# Antibody variants against the RimM PRC barrel

The target is the PRC barrel domain of ribosome maturation factor RimM from Mesorhizobium japonicum: EDEFYHADLVGLEVRDDTGTALGKVVAVHNFGGGDILDVTLAGRKGVLIPFTQAAVPDVSVAEGFVRVDPVAAG

The starting binder is an antibody Fv: VH: EVQLVQSGAEVKKPGSSVKVSCKASGGIFRRYTISWVRQAPGQGLEWMGAIMVIYGTTNYAQKFQGRVTITADESTSTAYMELSSLRSEDTAVYYCARQGHGRGSSNYWGQGTLVTVSS VL: NFMLTQPHSVSESPGKTVTISCTRSSGSGKLKNLQWYQQRPGSAPTTVIYEFKNRPSGVPDRFSGSIDSSSNSASLTISGLKTEDEADYYCQSADLSAKSVIFGGGTKLTVL

Predicted starting complex, target first:
């Protein structure tokens, strides 16, 4: 089961496919189409990334990060 | 097992309001997003808006902004959609749908509520 | 907002395969959070595909989803068609900038 509590996602570091830290998860939204991460990314605020296996292939609450695929997120 | 049960059919006069309920069971209601979708006779599906239950945050389609109010009552695990200033073109079946959390989950749909607006 | 274009109708014989397309119109945005719903006459929609290609529990594996990034489209493929597959099919995609969801216009599938 791939369910996550929103409070555990907010504040996680956002990393790219090489592991480079690009930002943080600021909030989680859902408009009826699925969860969406609201992140800071490379200095930009308000970046919305669908919370899917393709766009966010790795999630580690324990290690404090999510890994995003910028192509799938874009 | 997730189930969504909606209130019964309604007949309304133009200019009035309708409030449709959607009771969810089979999960943790607070973790859901409840969306509302309508379907006029012979027409396709039209998204009206949604509520993230945990935050009470709503988003509405621009077409319905100002006429629709979506709410949720955690104590009864029930979401509501109220549509005001009804017109004959609001005659439709109104559905609620539930989305869970995580990296992708399927929607579950209520059975639908027919609202007929006639003089 | 963008539009999701589906063929108005498709038909095919039992046992054969049909593909229903869903193409995002105009702009540089890509399809996101793509879902497929089946709606039989007089019934509520049910999910047959979520996240482009995943089947919910209870949906037979003859239903499959795919994406073509170059044309910004998704497809629902139903193989081994059965008369019970006769229904309307809708795609749905998120519109992240508008904080909303868009439905395709729907496709009526007739099984001859």
């Amino acid at each position: 089961e791939d369910e996550f509590y929103h409070a555990d996602l907010v504040g996680l570091e956002v990393r790219d496919d090489t592991g480079t830290a690009l930002g943080k998860v600021v909030a989680v939204h859902n408009f009826g189409g699925g969860d969406i991460l609201d992140v800071t990314l490379a200095g930009r605020k308000g970046v919305l990334i669908p919370f899917t296996q393709a766009a966010v292939p790795d999630v580690s609450v324990a290690e404090g990060f999510v890994r995003v695929d910028p192509v799938a997120a874009g | 097992e997730v189930q969504l049960v909606q209130s019964g059919a309604e007949v309304k006069k133009p200019g009035s309001s309708v409030k449709v309920s959607c009771k969810a069971s089979g999960g943790i209601f607070r973790r859901y997003t409840i969306s509302w979708v309508r379907q006029a006779p012979g027409q396709g599906l039209e998204w009206m808006g949604a509520i993230m239950v945990i935050y009470g945050t709503t988003n509405y389609a621009q077409k319905f902004q100002g006429r629709v109010t979506i709410t949720a009552d955690e104590s009864t695990s029930t979401a509501y959609m109220e549509l005001s200033s009804l017109r004959s073109e609001d005659t439709a079946v109104y559905y609620c749908a539930r989305q869970g959390h995580g990296r992708g989950s399927s929607n579950y749909w209520g059975q639908g509520t027919l609202v007929t607006v006639s003089s | 907002n963008f539009m999701l274009t589906q063929p108005h109708s498709v038909s095919e014989s039992p046992g054969k395969t049909v593909t229903i397309s869903c193409t995002r119109s105009s702009g540089s945005g890509k399809l996101k959070n793509l879902q497929w719903y089946q709606q039989r006459p007089g019934s509520a929609p049910t999910t047959v595909i979520y996240e482009f290609k995943n089947r919910p529990s209870g949906v037979p594996d003859r239903f499959s989803g795919s994406i073509d990034s170059s044309s910004n489209s998704a497809s629902l493929t139903i193989s081994g068609l059965k008369t019970e597959d006769e229904a309307d099919y809708y795609c749905q995609s998120a519109d992240l900038s508008a904080k909303s969801v868009i439905f395709g216009g729907g496709t009526k599938l007739t099984v001859l």

The site centers on a target loop, N30 through D35, where F31 precedes three glycines. Strands contribute H29, I36, L48 and P50, while other parts of the site come from D2 through H6 and from the stretch between F51 and V59.

The prefixes H: and L: mark the binder's heavy and light chains, and unprefixed residues belong to the target. Numbering is sequential along each chain. All structures and outcomes here are computed, not measured. Each round alters the incumbent, the best design so far, and is compared with it.

## The heavy chain's third loop and the light chain's edge

Round 1. H:G100 grazes N30 and D35. H:R103 forms a salt bridge with D2, lies against F51, T52, Q53 and V59, and hydrogen-bonds to the V56 and P57 backbones. Would you expect H:G100P/H:R103Y to give a stronger or weaker binder?

Result: Neither; predicted binding is comparable, and the incumbent stays. Tyrosine loses the salt bridge but keeps F51, T52, Q53 and the V56 bond, while the proline backbone bonds to N30. A large side chain with a polar tip may cover much of arginine's role.

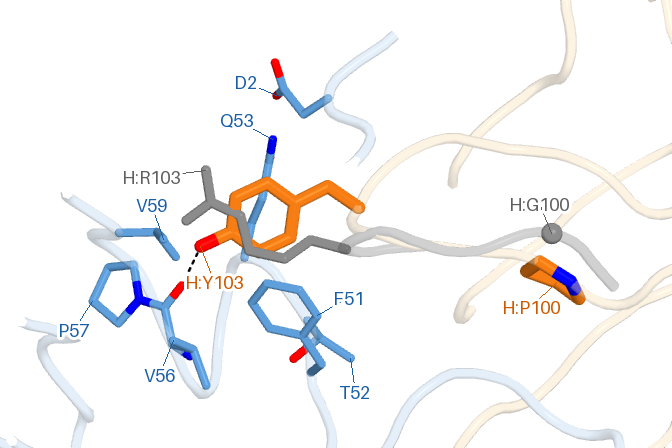
H:G100P/H:R103Y near D2, F51 and V56, with old side chains gray, new ones orange and target residues blue. Dashes in these pictures mark polar contacts in a single prediction; the text follows the consensus of the predictions, so the two can differ.

Round 2. L:K32 touches P50, and L:L96 rests on I36, L48 and P50. Does L:K32V/L:L96V make a better binder?

Result: Yes, the prediction improves, and both changes carry forward. L:V32 has no steady contact and L:V96 keeps only L48, but H:W47 gains a hydrogen bond to the F31 backbone. Smaller side chains may let the antibody settle differently, though neither change can be credited alone.

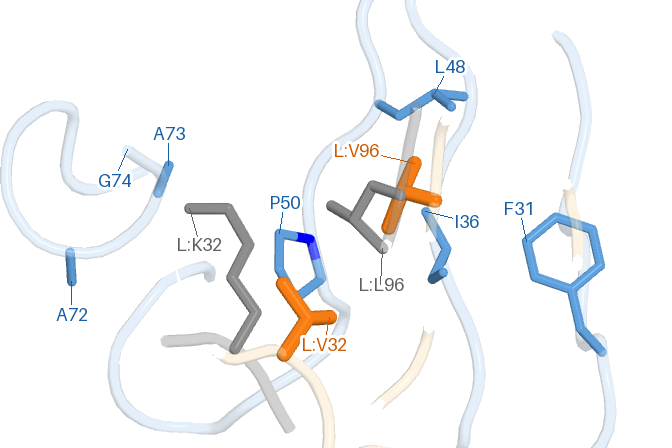
L:K32V/L:L96V with I36, L48 and P50.

## Around H6

Round 3. H:Y55 leans on H6, and L:S100 brushes F31. Say whether H:Y55R/L:S100G raises binding.

Result: It doesn't; computed binding is flat, and the pair is dropped. Arginine only skims A27 through H29, and glycine remains marginal at F31. The lost H6 contact appears dispensable.

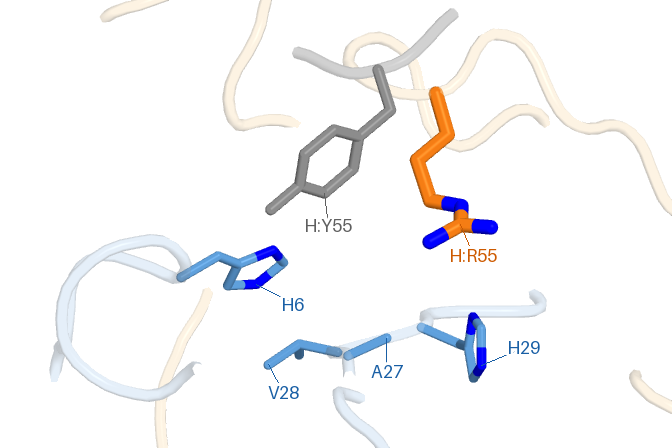
H:Y55R with H6, A27, V28 and H29.

Round 4. H:T33 sits against N30, and H:Y55 against H6. Does the H:T33Y/H:Y55N variant enhance binding?

Result: No, modelled binding is about the same, so the incumbent stands. H:Y33 keeps N30 and hydrogen-bonds to H6, while H:N55 finds no steady partner and H:W47 loses its F31 bond. Gains and losses may cancel.

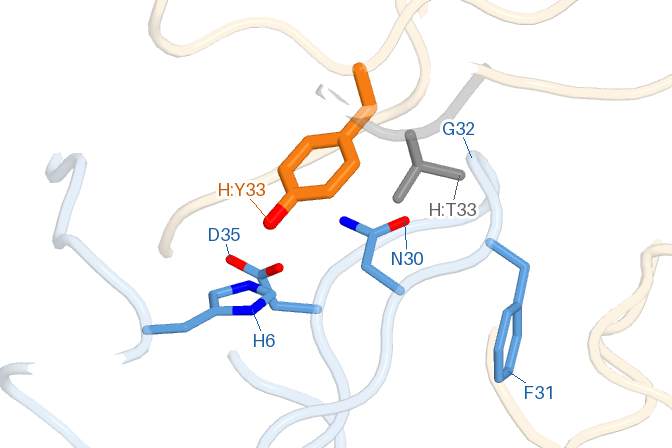
H:T33Y with H6 and N30.

Round 5. H:Y55 still contacts H6. Does removing its hydroxyl, through H:Y55F, reduce the binder's hold?

Result: No, the predicted hold is essentially unaffected, and tyrosine stays. Phenylalanine also meets H6, suggesting that the hydroxyl adds little.

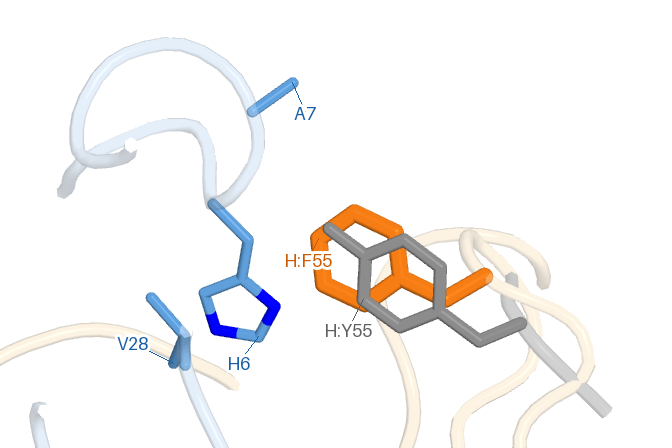
H:Y55F with H6, A7 and V28.

## F31 and the glycine loop

Round 6. L:K99 lies against F31. In the model, does L:K99I tighten or loosen the complex?

Result: It tightens the modelled complex and joins the incumbent. Isoleucine touches H29 and L48 as well as F31. A branched hydrocarbon probably suits this largely nonpolar patch better than a flexible, charged lysine.

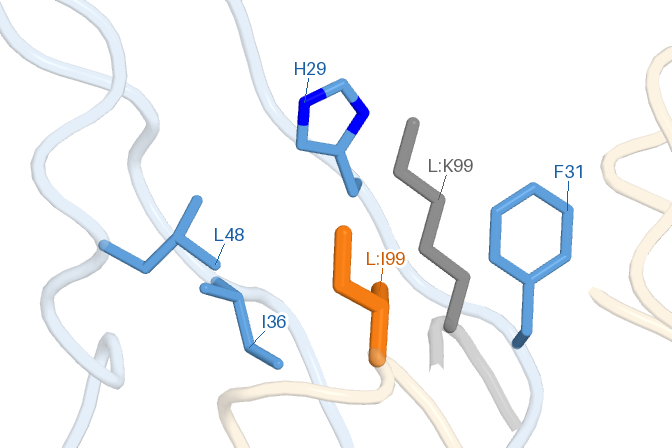
L:K99I with H29, F31, I36 and L48.

Round 7. L:N33 hydrogen-bonds to the backbone of G33, a residue L:A94 also touches. Would you call L:N33Q/L:A94S a stronger or weaker binder?

Result: Stronger, by prediction, and both changes are kept. Glutamine contacts G33, G34 and T52 and bonds to the D35 backbone, while serine bonds to the G33 backbone. Glycines leave their backbone accessible, so polar groups with suitable reach plausibly help, though the two contributions are not separated here.

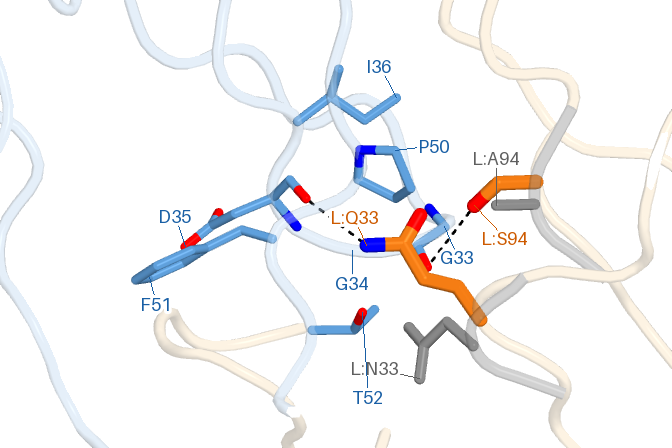
L:N33Q/L:A94S with G33, G34, D35 and T52.

Round 8. The H:G102 backbone hydrogen-bonds to D35, and H:N107 just reaches G32. Does H:G102N/H:N107Y improve the binder?

Result: No, it is predicted to bind worse and is set aside. Asparagine meets D2, E3 and F4, and tyrosine bonds to the G32 backbone. However, H:N102 lacks the D35 bond, and neighboring H:H101 loses its bonds to H6 and D35. The new contacts seem not to repay that disruption.

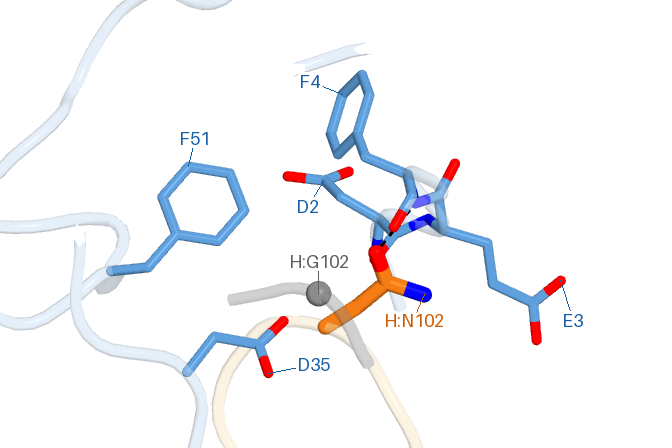
H:G102N with D2, E3, F4 and D35.

Round 9. H:Y55 now only grazes H6 and V28, while H:N59 touches F31. Say whether H:Y55S/H:N59F raises binding.

Result: It doesn't; expected binding is level, and neither change is kept. Serine has no steady contact, and phenylalanine takes over at F31. H:M52 loses N30 and F31, which may offset any benefit from the added ring.

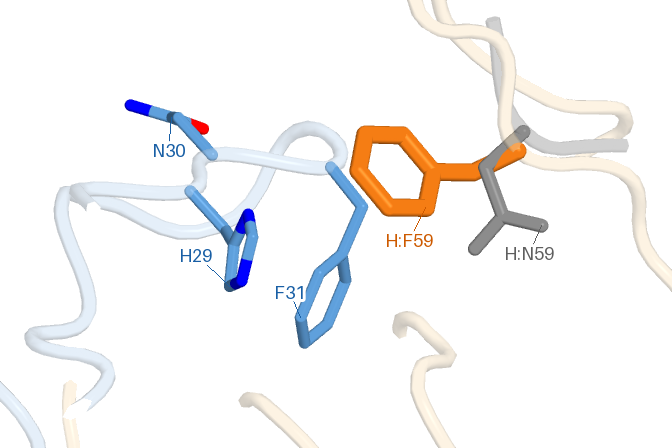
H:N59F with H29, N30 and F31.

Round 10. H:S35 lightly contacts F31 and G32, and L:V96 now nestles against I36, L48 and P50. Does the H:S35M/L:V96Y variant enhance binding?

Result: No, it greatly reduces predicted binding and is discarded. Methionine presses on G32, and tyrosine touches the same residues as valine, so the contacts alone do not explain the drop. Both side chains grow, making crowding at either site a possibility.

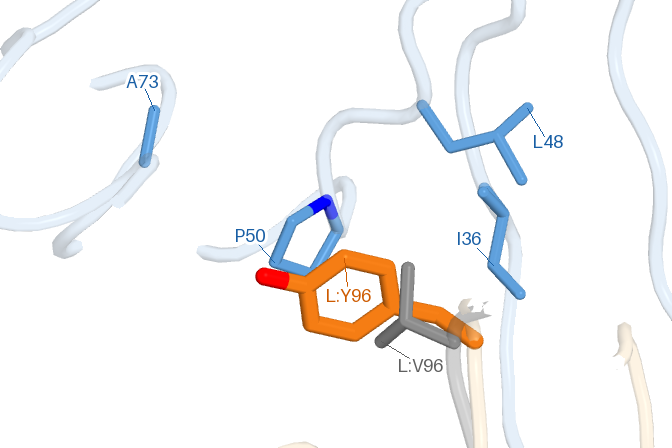
L:V96Y with I36, L48 and P50.

## D2, D35 and their surroundings

Round 11. H:H101 hydrogen-bonds to H6 and D35, while H:R103 links D2 with the stretch from F51 to V59. Does H:H101L/H:R103T reduce how well the binder holds on?

Result: Yes, the computed hold is reduced, and the incumbent remains. Leucine touches H6 but cannot make histidine's hydrogen bonds, and threonine merely brushes E3 and D35. Lost polar contacts and lost reach are both plausible causes.

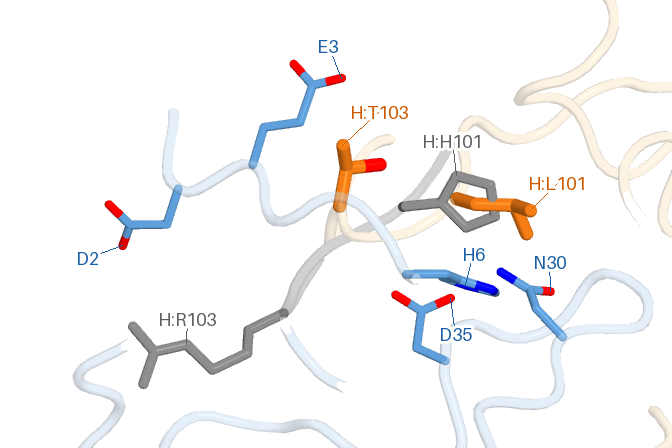
H:H101L/H:R103T near D2, E3, H6 and D35, with the old binder laid onto the new pose.

Round 12. H:N59 rests against F31. Does H:N59L tighten or loosen the modelled complex?

Result: Neither; it is about unchanged, and asparagine stays. Leucine contacts F31, as asparagine and phenylalanine do, so extra hydrophobicity here seems to offer little.

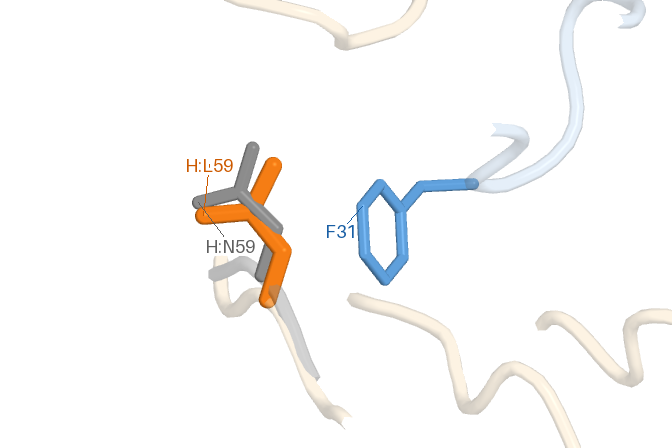
H:N59L with F31.

Round 13. L:Q33 touches G33, G34 and T52 and bonds to the D35 backbone. Would L:Q33S give a stronger or weaker binder?

Result: Weaker, in the prediction, so glutamine stays. Serine makes no steady contact, and L:Q92 and L:S94 lose their bonds to the glycine loop's backbone. This lone change suggests that the position needs length as well as polarity.

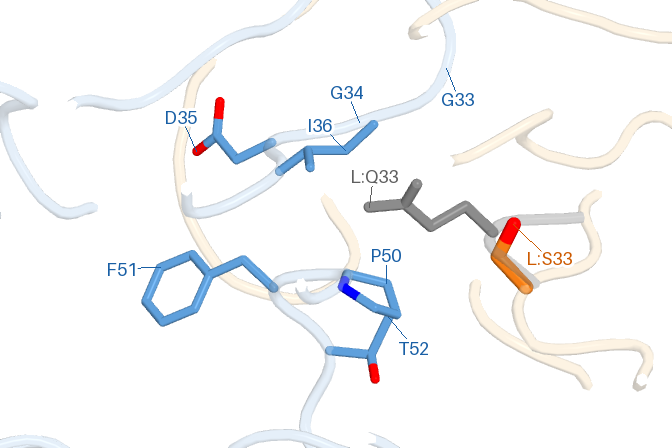
L:Q33S with G33, G34, D35 and T52.

Round 14. H:G102 bonds to D35 through its backbone. Does H:G102A make a better binder?

Result: No, the model predicts a worse one, and glycine is retained. Alanine touches D2 but loses the D35 bond, as asparagine does in round 8. Even a methyl group may disturb the loop geometry that this bond requires.

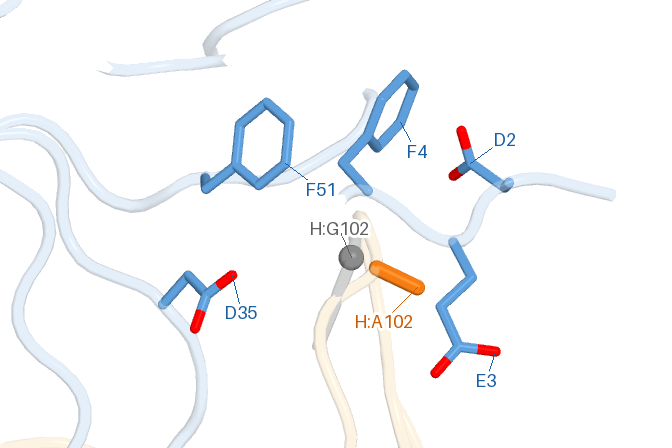
H:G102A with D2 and D35.

Round 15. H:M52 lies along H29, N30 and F31, while L:Q33 reaches G33 through D35 and T52. Say whether H:M52E/L:Q33N raises binding.

Result: It doesn't; it lowers predicted binding, and the pair is dropped. Glutamate keeps methionine's partners and adds a bond to the N30 backbone, while asparagine retains only G33. Shortened reach would agree with round 13, though a charge beside F31 may also cost something.

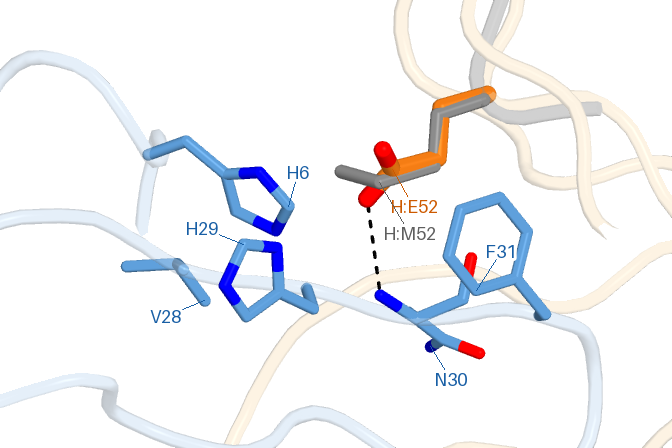
H:M52E with H29, N30 and F31.

Round 16. H:Y55 skims H6 and V28, and H:R103 holds D2 and the stretch from F51 to V59. Does the H:Y55H/H:R103S variant enhance binding?

Result: No, it reduces computed binding, and the incumbent stands. Histidine has no steady partner, and serine only grazes N30 and G34. Since the other variants at H:Y55 are neutral, losing arginine's network is the likelier cause.

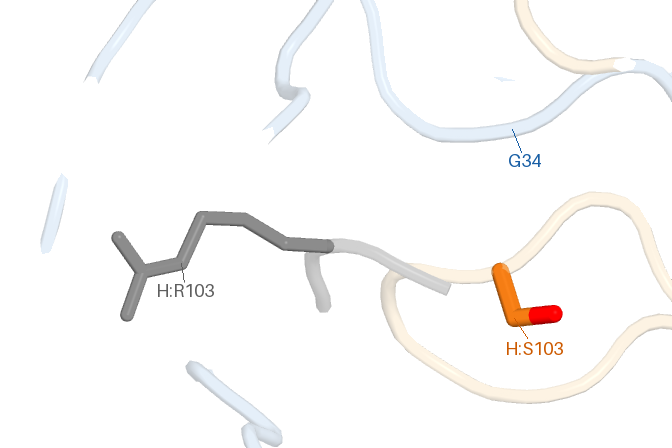
H:R103S near G34, with the old binder laid onto the new pose.

## The whole interface

The best design carries L:K32V/L:N33Q/L:A94S/L:L96V/L:K99I, with the heavy chain unchanged. It ranks far above the start, and its interface is predicted with confidence.

Its sequence is: VH: EVQLVQSGAEVKKPGSSVKVSCKASGGIFRRYTISWVRQAPGQGLEWMGAIMVIYGTTNYAQKFQGRVTITADESTSTAYMELSSLRSEDTAVYYCARQGHGRGSSNYWGQGTLVTVSS VL: NFMLTQPHSVSESPGKTVTISCTRSSGSGKLVQLQWYQQRPGSAPTTVIYEFKNRPSGVPDRFSGSIDSSSNSASLTISGLKTEDEADYYCQSSDVSAISVIFGGGTKLTVL

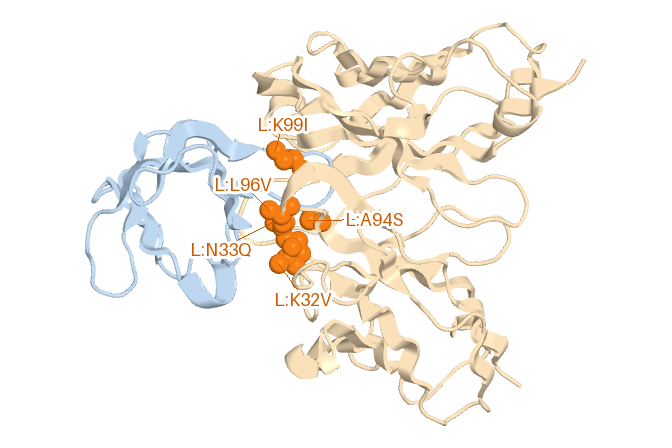
The final complex, with the target pale blue, the binder pale orange and side chains that differ from the start as orange spheres.

The predictions favor nonpolar side chains of modest size against F31, I36, L48 and P50: L:I99, together with the jointly tested L:V32 and L:V96. Along the glycine loop they favor hydrogen bonds to the backbone, made by the long L:Q33 and the small L:S94.

In the heavy chain, they favor keeping H:H101 for H6 and D35, H:G102 without a side chain, and a long residue such as H:R103 between D2 and the F51 region. Tyrosine is tolerated there when accompanied by H:G100P. H:Y55 and H:N59 appear permissive but offer no gain in these variants.

The predictions argue against shortening L:Q33, enlarging H:G102, putting a small residue in place of H:R103, or adding bulk at H:S35 and L:V96 together.